User: The target is a beta-lactamase-inhibitor-like PepSY-like domain-containing protein from unclassified Sphingobacteriales: MKNLILLAALFLSINAFAADKNPTVSDRVLKTFNQLFADAQDVHWSSIGKYTEASFKNGDVRTRAFLDKKGVLVKTIRYYNEEGLPFDVLYKVKKAYTRHDIWGVVEVSDCKATSYRITLKDHKNWYHVDVDAQGDIMLYKKYKRADA

The starting antibody Fv is: VH: EVKLHQSGAELVNPGASVKISCKAPGYTIKDDTIEWVKQRPGHGLEWIGEIFARDDDTNYNEKFKDKATFTADTSSNTAYMQLSSLTSDDSAVYYCAKESYDYWGQGTTVTVSS VL: DIELTQSPSSMYASLGERVTITCKASQDASGRMNWFQQKPGKSPKTLIYHADRLEDGVPSRFSGSGSGQDYSLIISSLEFEDMGIYYCLQISSYSDTFGGGTKLELK

Modelled complex:
């Protein structure tokens, strides 16, 4: 229960503000970004509330990094397939959803925790499943597939 | 140790119905799919179908769709299978299992008198 | 539906012997093959899930392998307690299908 609320708050708290495309990026933010994400490609900057967001590719992984005015990394959001999941998370999910296919993963990390929203499908339905920092799985939403 | 507990053996007349229960004394079946399986002597195991307990979403083996009806009661943490219009071919042991098949019920013997 | 052909239907084996039981699917089961043991008067017990993953509490002498249409259960060194009937199960399609079973008896 708490972990679902935390995940929802993490997804909603930054996205509540209108993004400012092409902001001036401070030297502190650029320094931290270049140190942490030296191999980043296709970097696009935006401003969301008091944060500066970088949207980029880190290898094949689409990444959004949020930095504060002091250049401190506050949060990352990463988008990948099942191959990017920690082994224990992957096999817990596969055991709980034994006949389902993992379609995609959204990983959210801050200084305290990493959690996952995993999209699965079976023959009839889509499933959005949240996995908290302790590995606990909670079904958030189930939809009938339009493409079934 | 987590187990599924099924209702007891049934002796029934042809043409009658029977309702078998499957209860998880551990925790919730709400976000699980419960599988139902038939075993006749000498016939091995046959999948009857499944139910997702939260929303009563069901899948039936076509062979059994006019024979079996699944329901679930998440408040009592119990899944049910009703078998209707019983014949001697319905005499079998019936199992419930979780979707992962890591937990099975003990089986419910149904005997249709002839 | 995916049909499963399990072989052999019965067999005799000696203690310590390596036992192999096979399950052939009529179409690609995508590694979604489970293996079960059933002793007389008991519920089935899961041994292997997803072709090659050992269920918790199952002795390491059991293993599984395979992909596509061809799957195997292996007992590396048979013990007395391993006597019983073994079934494969595919969960790849919308309907689950069990193999016909393999009765394993002591020689």

Where does it sit?

Expert: It covers helix residues Y91, K94 and K95, the T98–D101 stretch, H123–N125, and strand residues L139 and K142. Target residues have no prefix, while H: and L: mark the heavy and light chains, each numbered sequentially. All structures and binding changes here come from computation, not experiment.

User: What does L:R32->Y/L:Y94->F do?

Expert: L:R32, in CDR-L1, forms a salt bridge with D101, lies against R99 and hydrogen-bonds to the R99 and H100 backbone. L:Y94, in CDR-L3, rests on H123. The variant is predicted to weaken binding greatly, and no reliable pose emerges. Losing the positive charge may be responsible, but the changes are not separated.

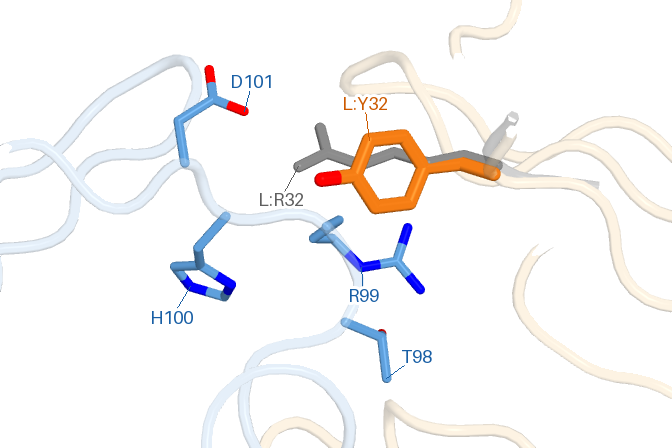
L:R32->Y overlaid on the parent pose near R99 and D101, with the old side chain gray, the new one orange and target residues blue. Each close-up shows one of several predicted models, with close polar atoms joined by dashes; the text goes by what most predictions agree on, which may be fewer bonds.

User: And H:S100->N?

Expert: This CDR-H3 serine only grazes K95 and T98. The change is computed to be unfavorable. Asparagine hydrogen-bonds to the K95 backbone and presses on T98, while L:D56 pairs with K95, so the contacts do not explain the loss.

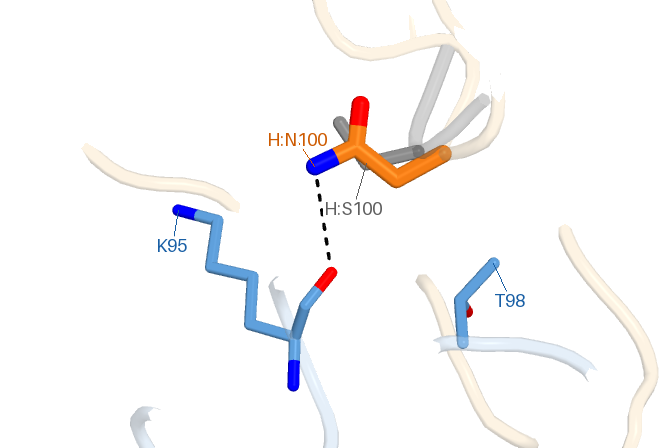
H:S100->N beside K95 and T98.

User: What about H:Y101->S/L:R32->Q/L:R53->F?

Expert: H:Y101 brushes R99, L:R32 pairs with D101, and L:R53, in CDR-L2, leans on Y91. Together the changes are predicted to diminish binding sharply. With no dependable pose, the blame cannot be apportioned.

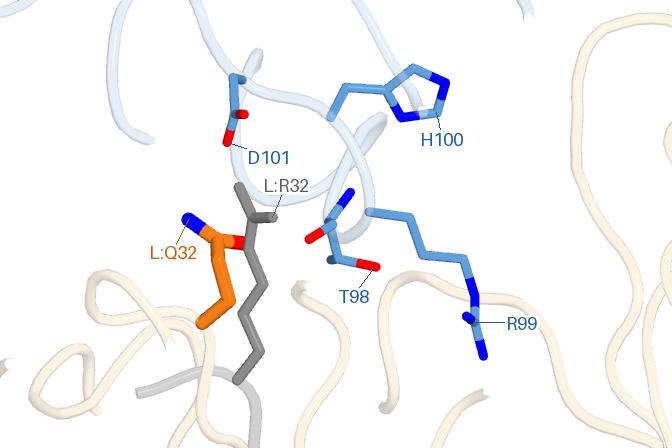
L:R32->Q with target residues T98 through D101.

User: And L:R32->Q alone?

Expert: Replacing just the arginine that reaches R99, H100 and D101 is computed to be highly unfavorable, again without a trustworthy pose. Glutamine can hydrogen-bond but is neutral, which suggests that D101 needs a positive partner.

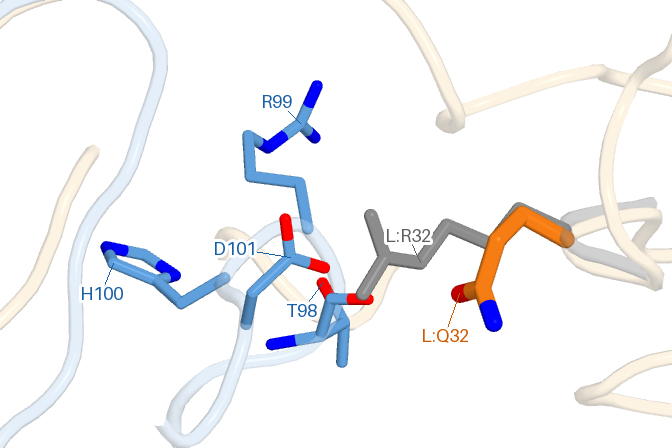
L:R32->Q overlaid on the parent pose, with T98 through D101.

User: How does H:D31->E/H:E99->D/L:R53->S fare?

Expert: H:D31, in CDR-H1, touches L139, and L:R53 touches Y91. H:E99, in CDR-H3, holds R99 through packing, a salt bridge and a backbone hydrogen bond. The combination is predicted to weaken binding severely and yields no credible pose. Both acids keep their charge, so their altered reach could matter, as could losing the arginine.

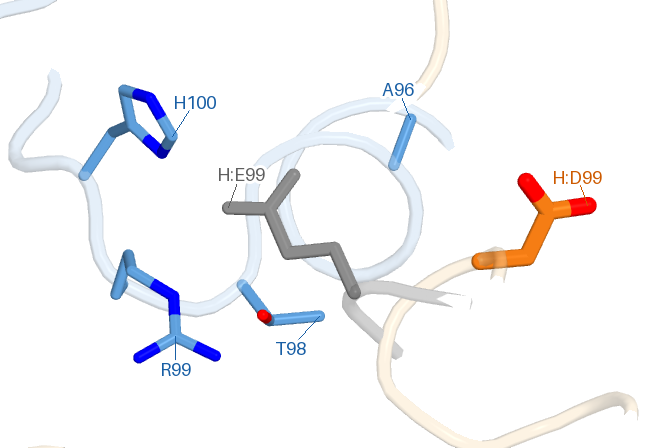
H:E99->D overlaid on the parent pose near T98, R99 and H100.

User: What if H:D31->E is the only change?

Expert: Lengthening this acid beside L139 is computed to be strongly unfavorable, and the pose is uncertain. It could account for the previous result by itself, though one packing contact does not explain such sensitivity.

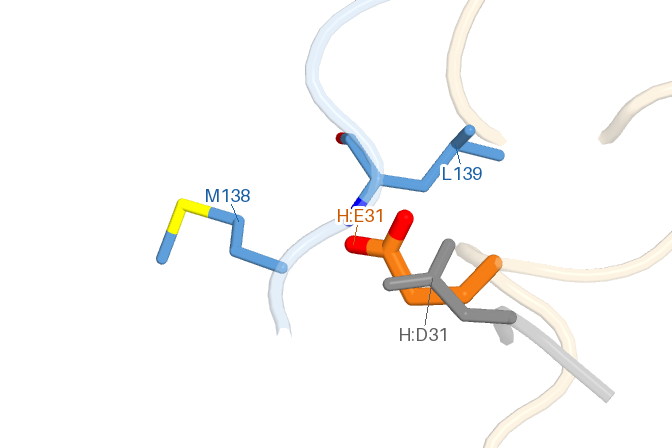
H:D31->E beside M138 and L139.

User: What happens with H:E35->Q/H:S100->D/L:D96->I?

Expert: H:E35 and L:D96 both form salt bridges with R99, while H:S100 skims K95 and T98. The variant is predicted to diminish binding greatly, with no convincing pose. Removing two countercharges from R99 is a plausible cause, but no change is isolated.

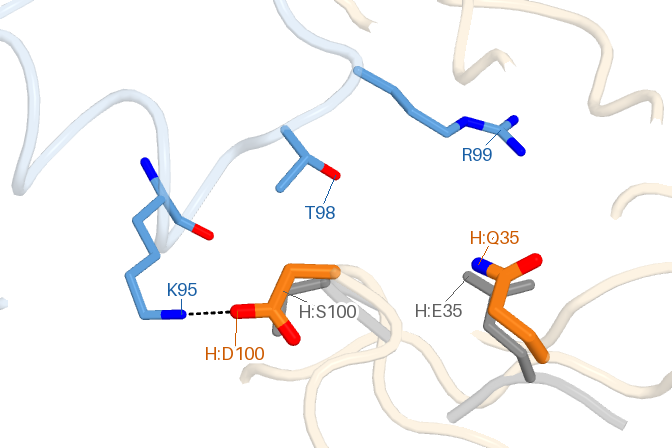
H:S100->D and H:E35->Q with K95, T98 and R99.

User: And L:H50->W?

Expert: This CDR-L2 histidine sits against K94 and T98 and hydrogen-bonds to the T98 backbone. Tryptophan is predicted to weaken binding. Its pose is unresolved, but the larger ring may fit poorly at the end of the helix.

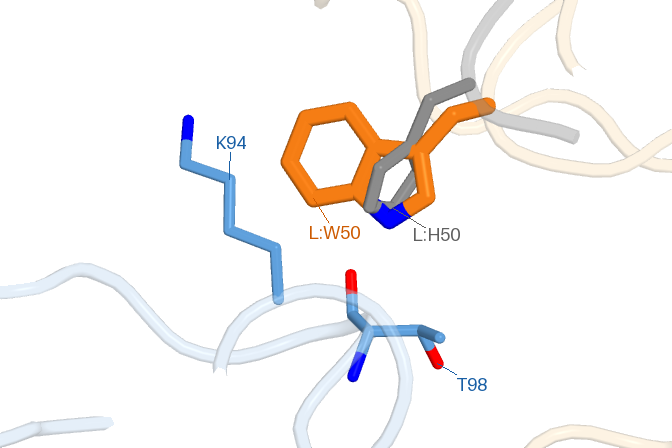
L:H50->W beside K94 and T98.

User: What about L:R32->K/L:D96->G?

Expert: L:R32 pairs with D101, and L:D96 with R99. These changes are predicted to strengthen binding, so this variant becomes the parent sequence. Lysine keeps the D101 salt bridge and the H100 backbone bond, while glycine hardly meets R99. R99 now lies against H:W47 and pairs with H:E50, giving up its salt bridge to H:E99, and L:H50 loses its T98 hydrogen bond. R99 may settle better among its new partners, though neither change can be credited alone.

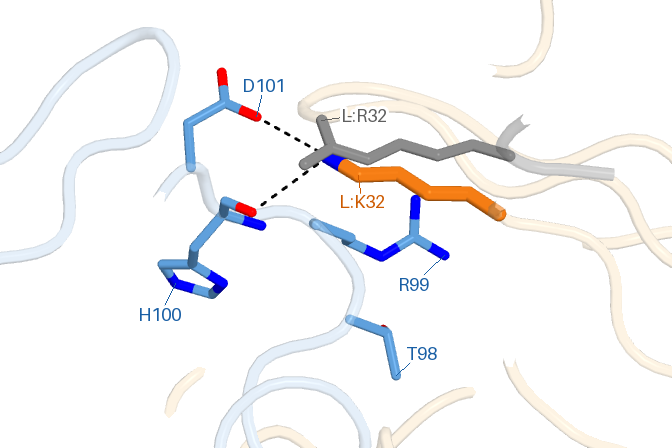
L:R32->K with T98 through D101.

User: From there, what does L:K32->H do?

Expert: The lysine contacts D101 and the H100 backbone. Histidine is computed to be very unfavorable. It trades both contacts for a hydrogen bond to the T98 backbone, and H:E99 loses one to the R99 backbone. Short and mostly neutral, histidine probably fails to satisfy D101, like tyrosine and glutamine.

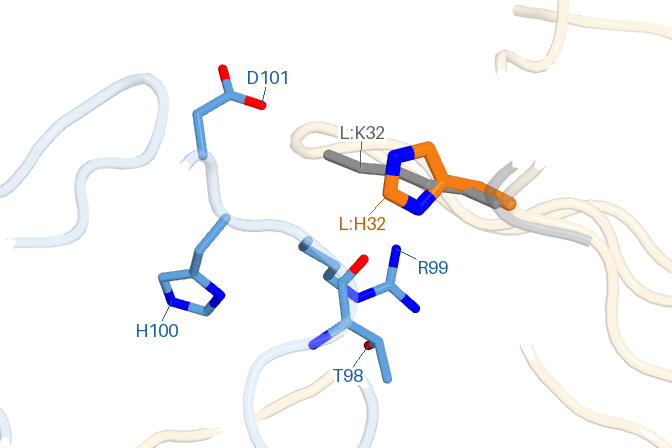
L:K32->H with T98 through D101.

User: And H:E50->K?

Expert: This CDR-H2 glutamate lies against R99 and forms a salt bridge with it. Reversing the charge is predicted to diminish binding drastically. The antibody takes a different pose, in which the lysine has no stable target contact, plausibly because R99 repels it.

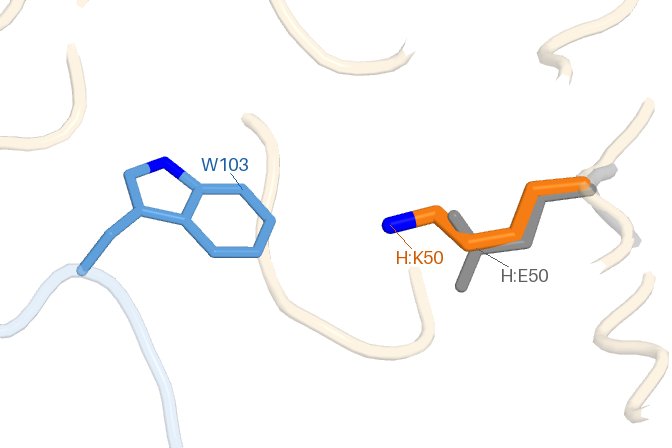
H:E50->K near target W103, with the parent antibody overlaid on the variant's pose.

User: How about L:Y94->S?

Expert: The tyrosine rests on H123. Serine is predicted to boost binding and joins the parent sequence. It still touches H123, and neighboring L:S93 gains hydrogen bonds to that residue's side chain and backbone. The smaller side chain seems to let CDR-L3 approach more closely.

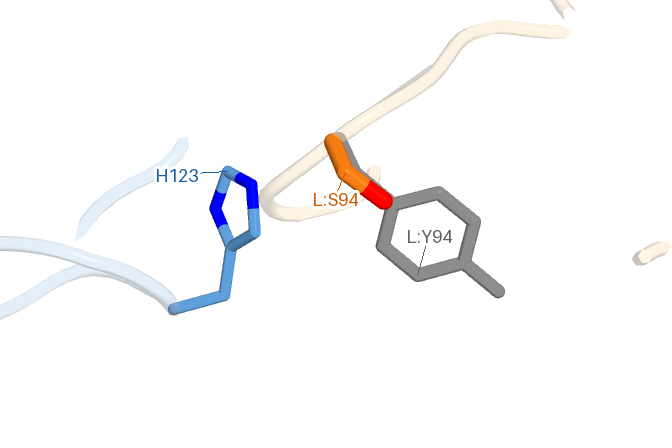
L:Y94->S beside H123.

User: What does H:T28->N/H:E50->V/L:S30->D do?

Expert: Of these, only H:E50 has a steady target contact, with R99. The variant is computed to be highly unfavorable. Valine touches R99 but cannot pair with its charge, and the other two new residues stay clear of the target. H:E99 gains packing on Y97 and R99, but H:D31 and H:F52 leave L139, and H:D57 loses its N125 hydrogen bond. The missing acid is the likeliest cause, in line with H:E50->K.

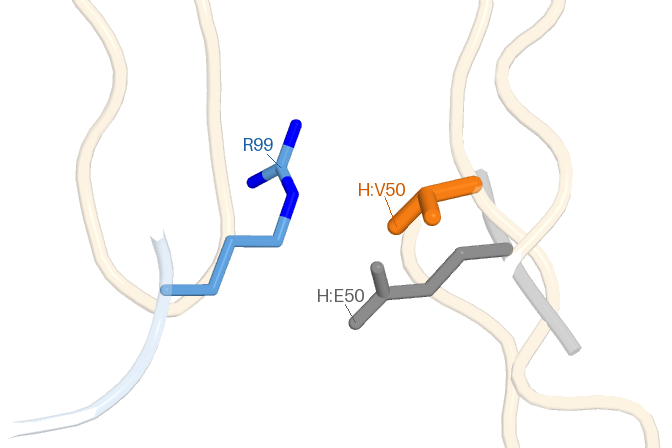
H:E50->V beside R99.

User: And H:E99->G/L:S30->D/L:M33->V?

Expert: In the parent sequence, H:E99 packs against T98 and hydrogen-bonds to T98, H100 and the T98–R99 backbone. Neither light-chain residue makes lasting contact. The set is predicted to strengthen binding, and all three changes carry forward. Glycine only brushes T98, L:V33 makes no steady contact, and L:D30 lies near the like-charged D101. L:K32 gains packing on R99 but loses its H100 bond, and H:W47 leaves R99. These contacts do not explain the gain, though removing a largely enclosed acid might help.

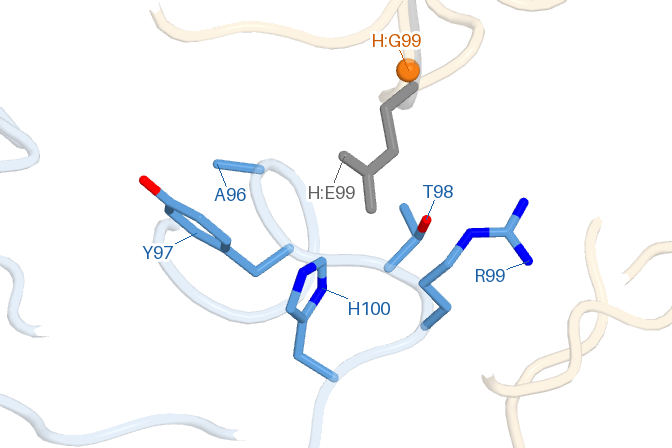
H:E99->G with A96 through H100.

User: What about H:F52->D?

Expert: This CDR-H2 ring lies against L139 and K142. Aspartate is predicted to weaken binding. It forms a salt bridge with K142, H:R54 moves onto L139, and L:K32 regains its H100 bond. However, H:D31 leaves L139, L:K32 leaves R99, and L:S93 loses its bond to the H123 backbone. K142 already has two acidic partners, so nonpolar cover is probably worth more than a third.

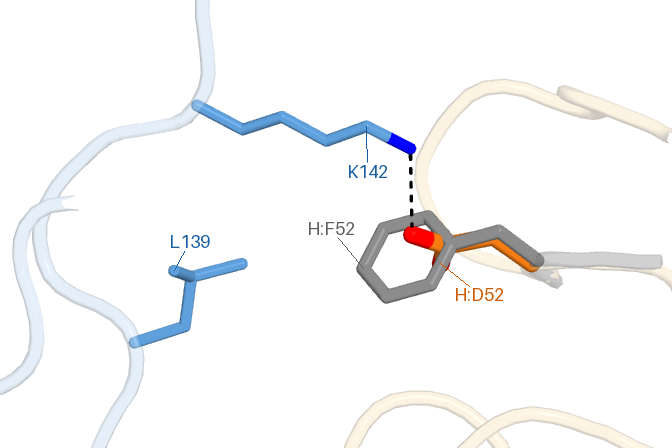
H:F52->D beside L139 and K142.

User: Which design comes out best overall?

Expert: It carries H:E99->G/L:S30->D/L:R32->K/L:M33->V/L:Y94->S/L:D96->G and is predicted to boost binding greatly over the start, with moderate confidence in the interface. Its sequence is: VH: EVKLHQSGAELVNPGASVKISCKAPGYTIKDDTIEWVKQRPGHGLEWIGEIFARDDDTNYNEKFKDKATFTADTSSNTAYMQLSSLTSDDSAVYYCAKGSYDYWGQGTTVTVSS VL: DIELTQSPSSMYASLGERVTITCKASQDADGKVNWFQQKPGKSPKTLIYHADRLEDGVPSRFSGSGSGQDYSLIISSLEFEDMGIYYCLQISSSSGTFGGGTKLELK

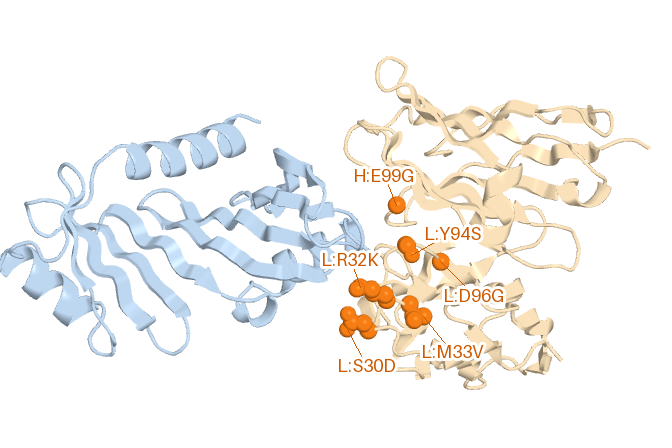
The whole final complex, with the target pale blue, the antibody pale orange and side chains that differ from the start as orange spheres.

User: So what does this target want from a binder?

Expert: The predictions favor acids at H:35 and H:50 around R99, and a long positive side chain at L:32 facing D101. They favor a small residue at L:94 near H123, phenylalanine over aspartate at H:52 against L139, and aspartate over glutamate at H:31. The modelled interface also pairs H:D55 and H:D57 with K142, H:D57 with K124, and H:D102 and L:E55 with K95, though no variant tests these.

The predictions argue against neutral residues at L:32, losing the acid at H:50, tryptophan at L:50 and asparagine at H:100. Acid placement seems to matter more than number, since glycines at L:96 and H:99 both appear in favorable combinations.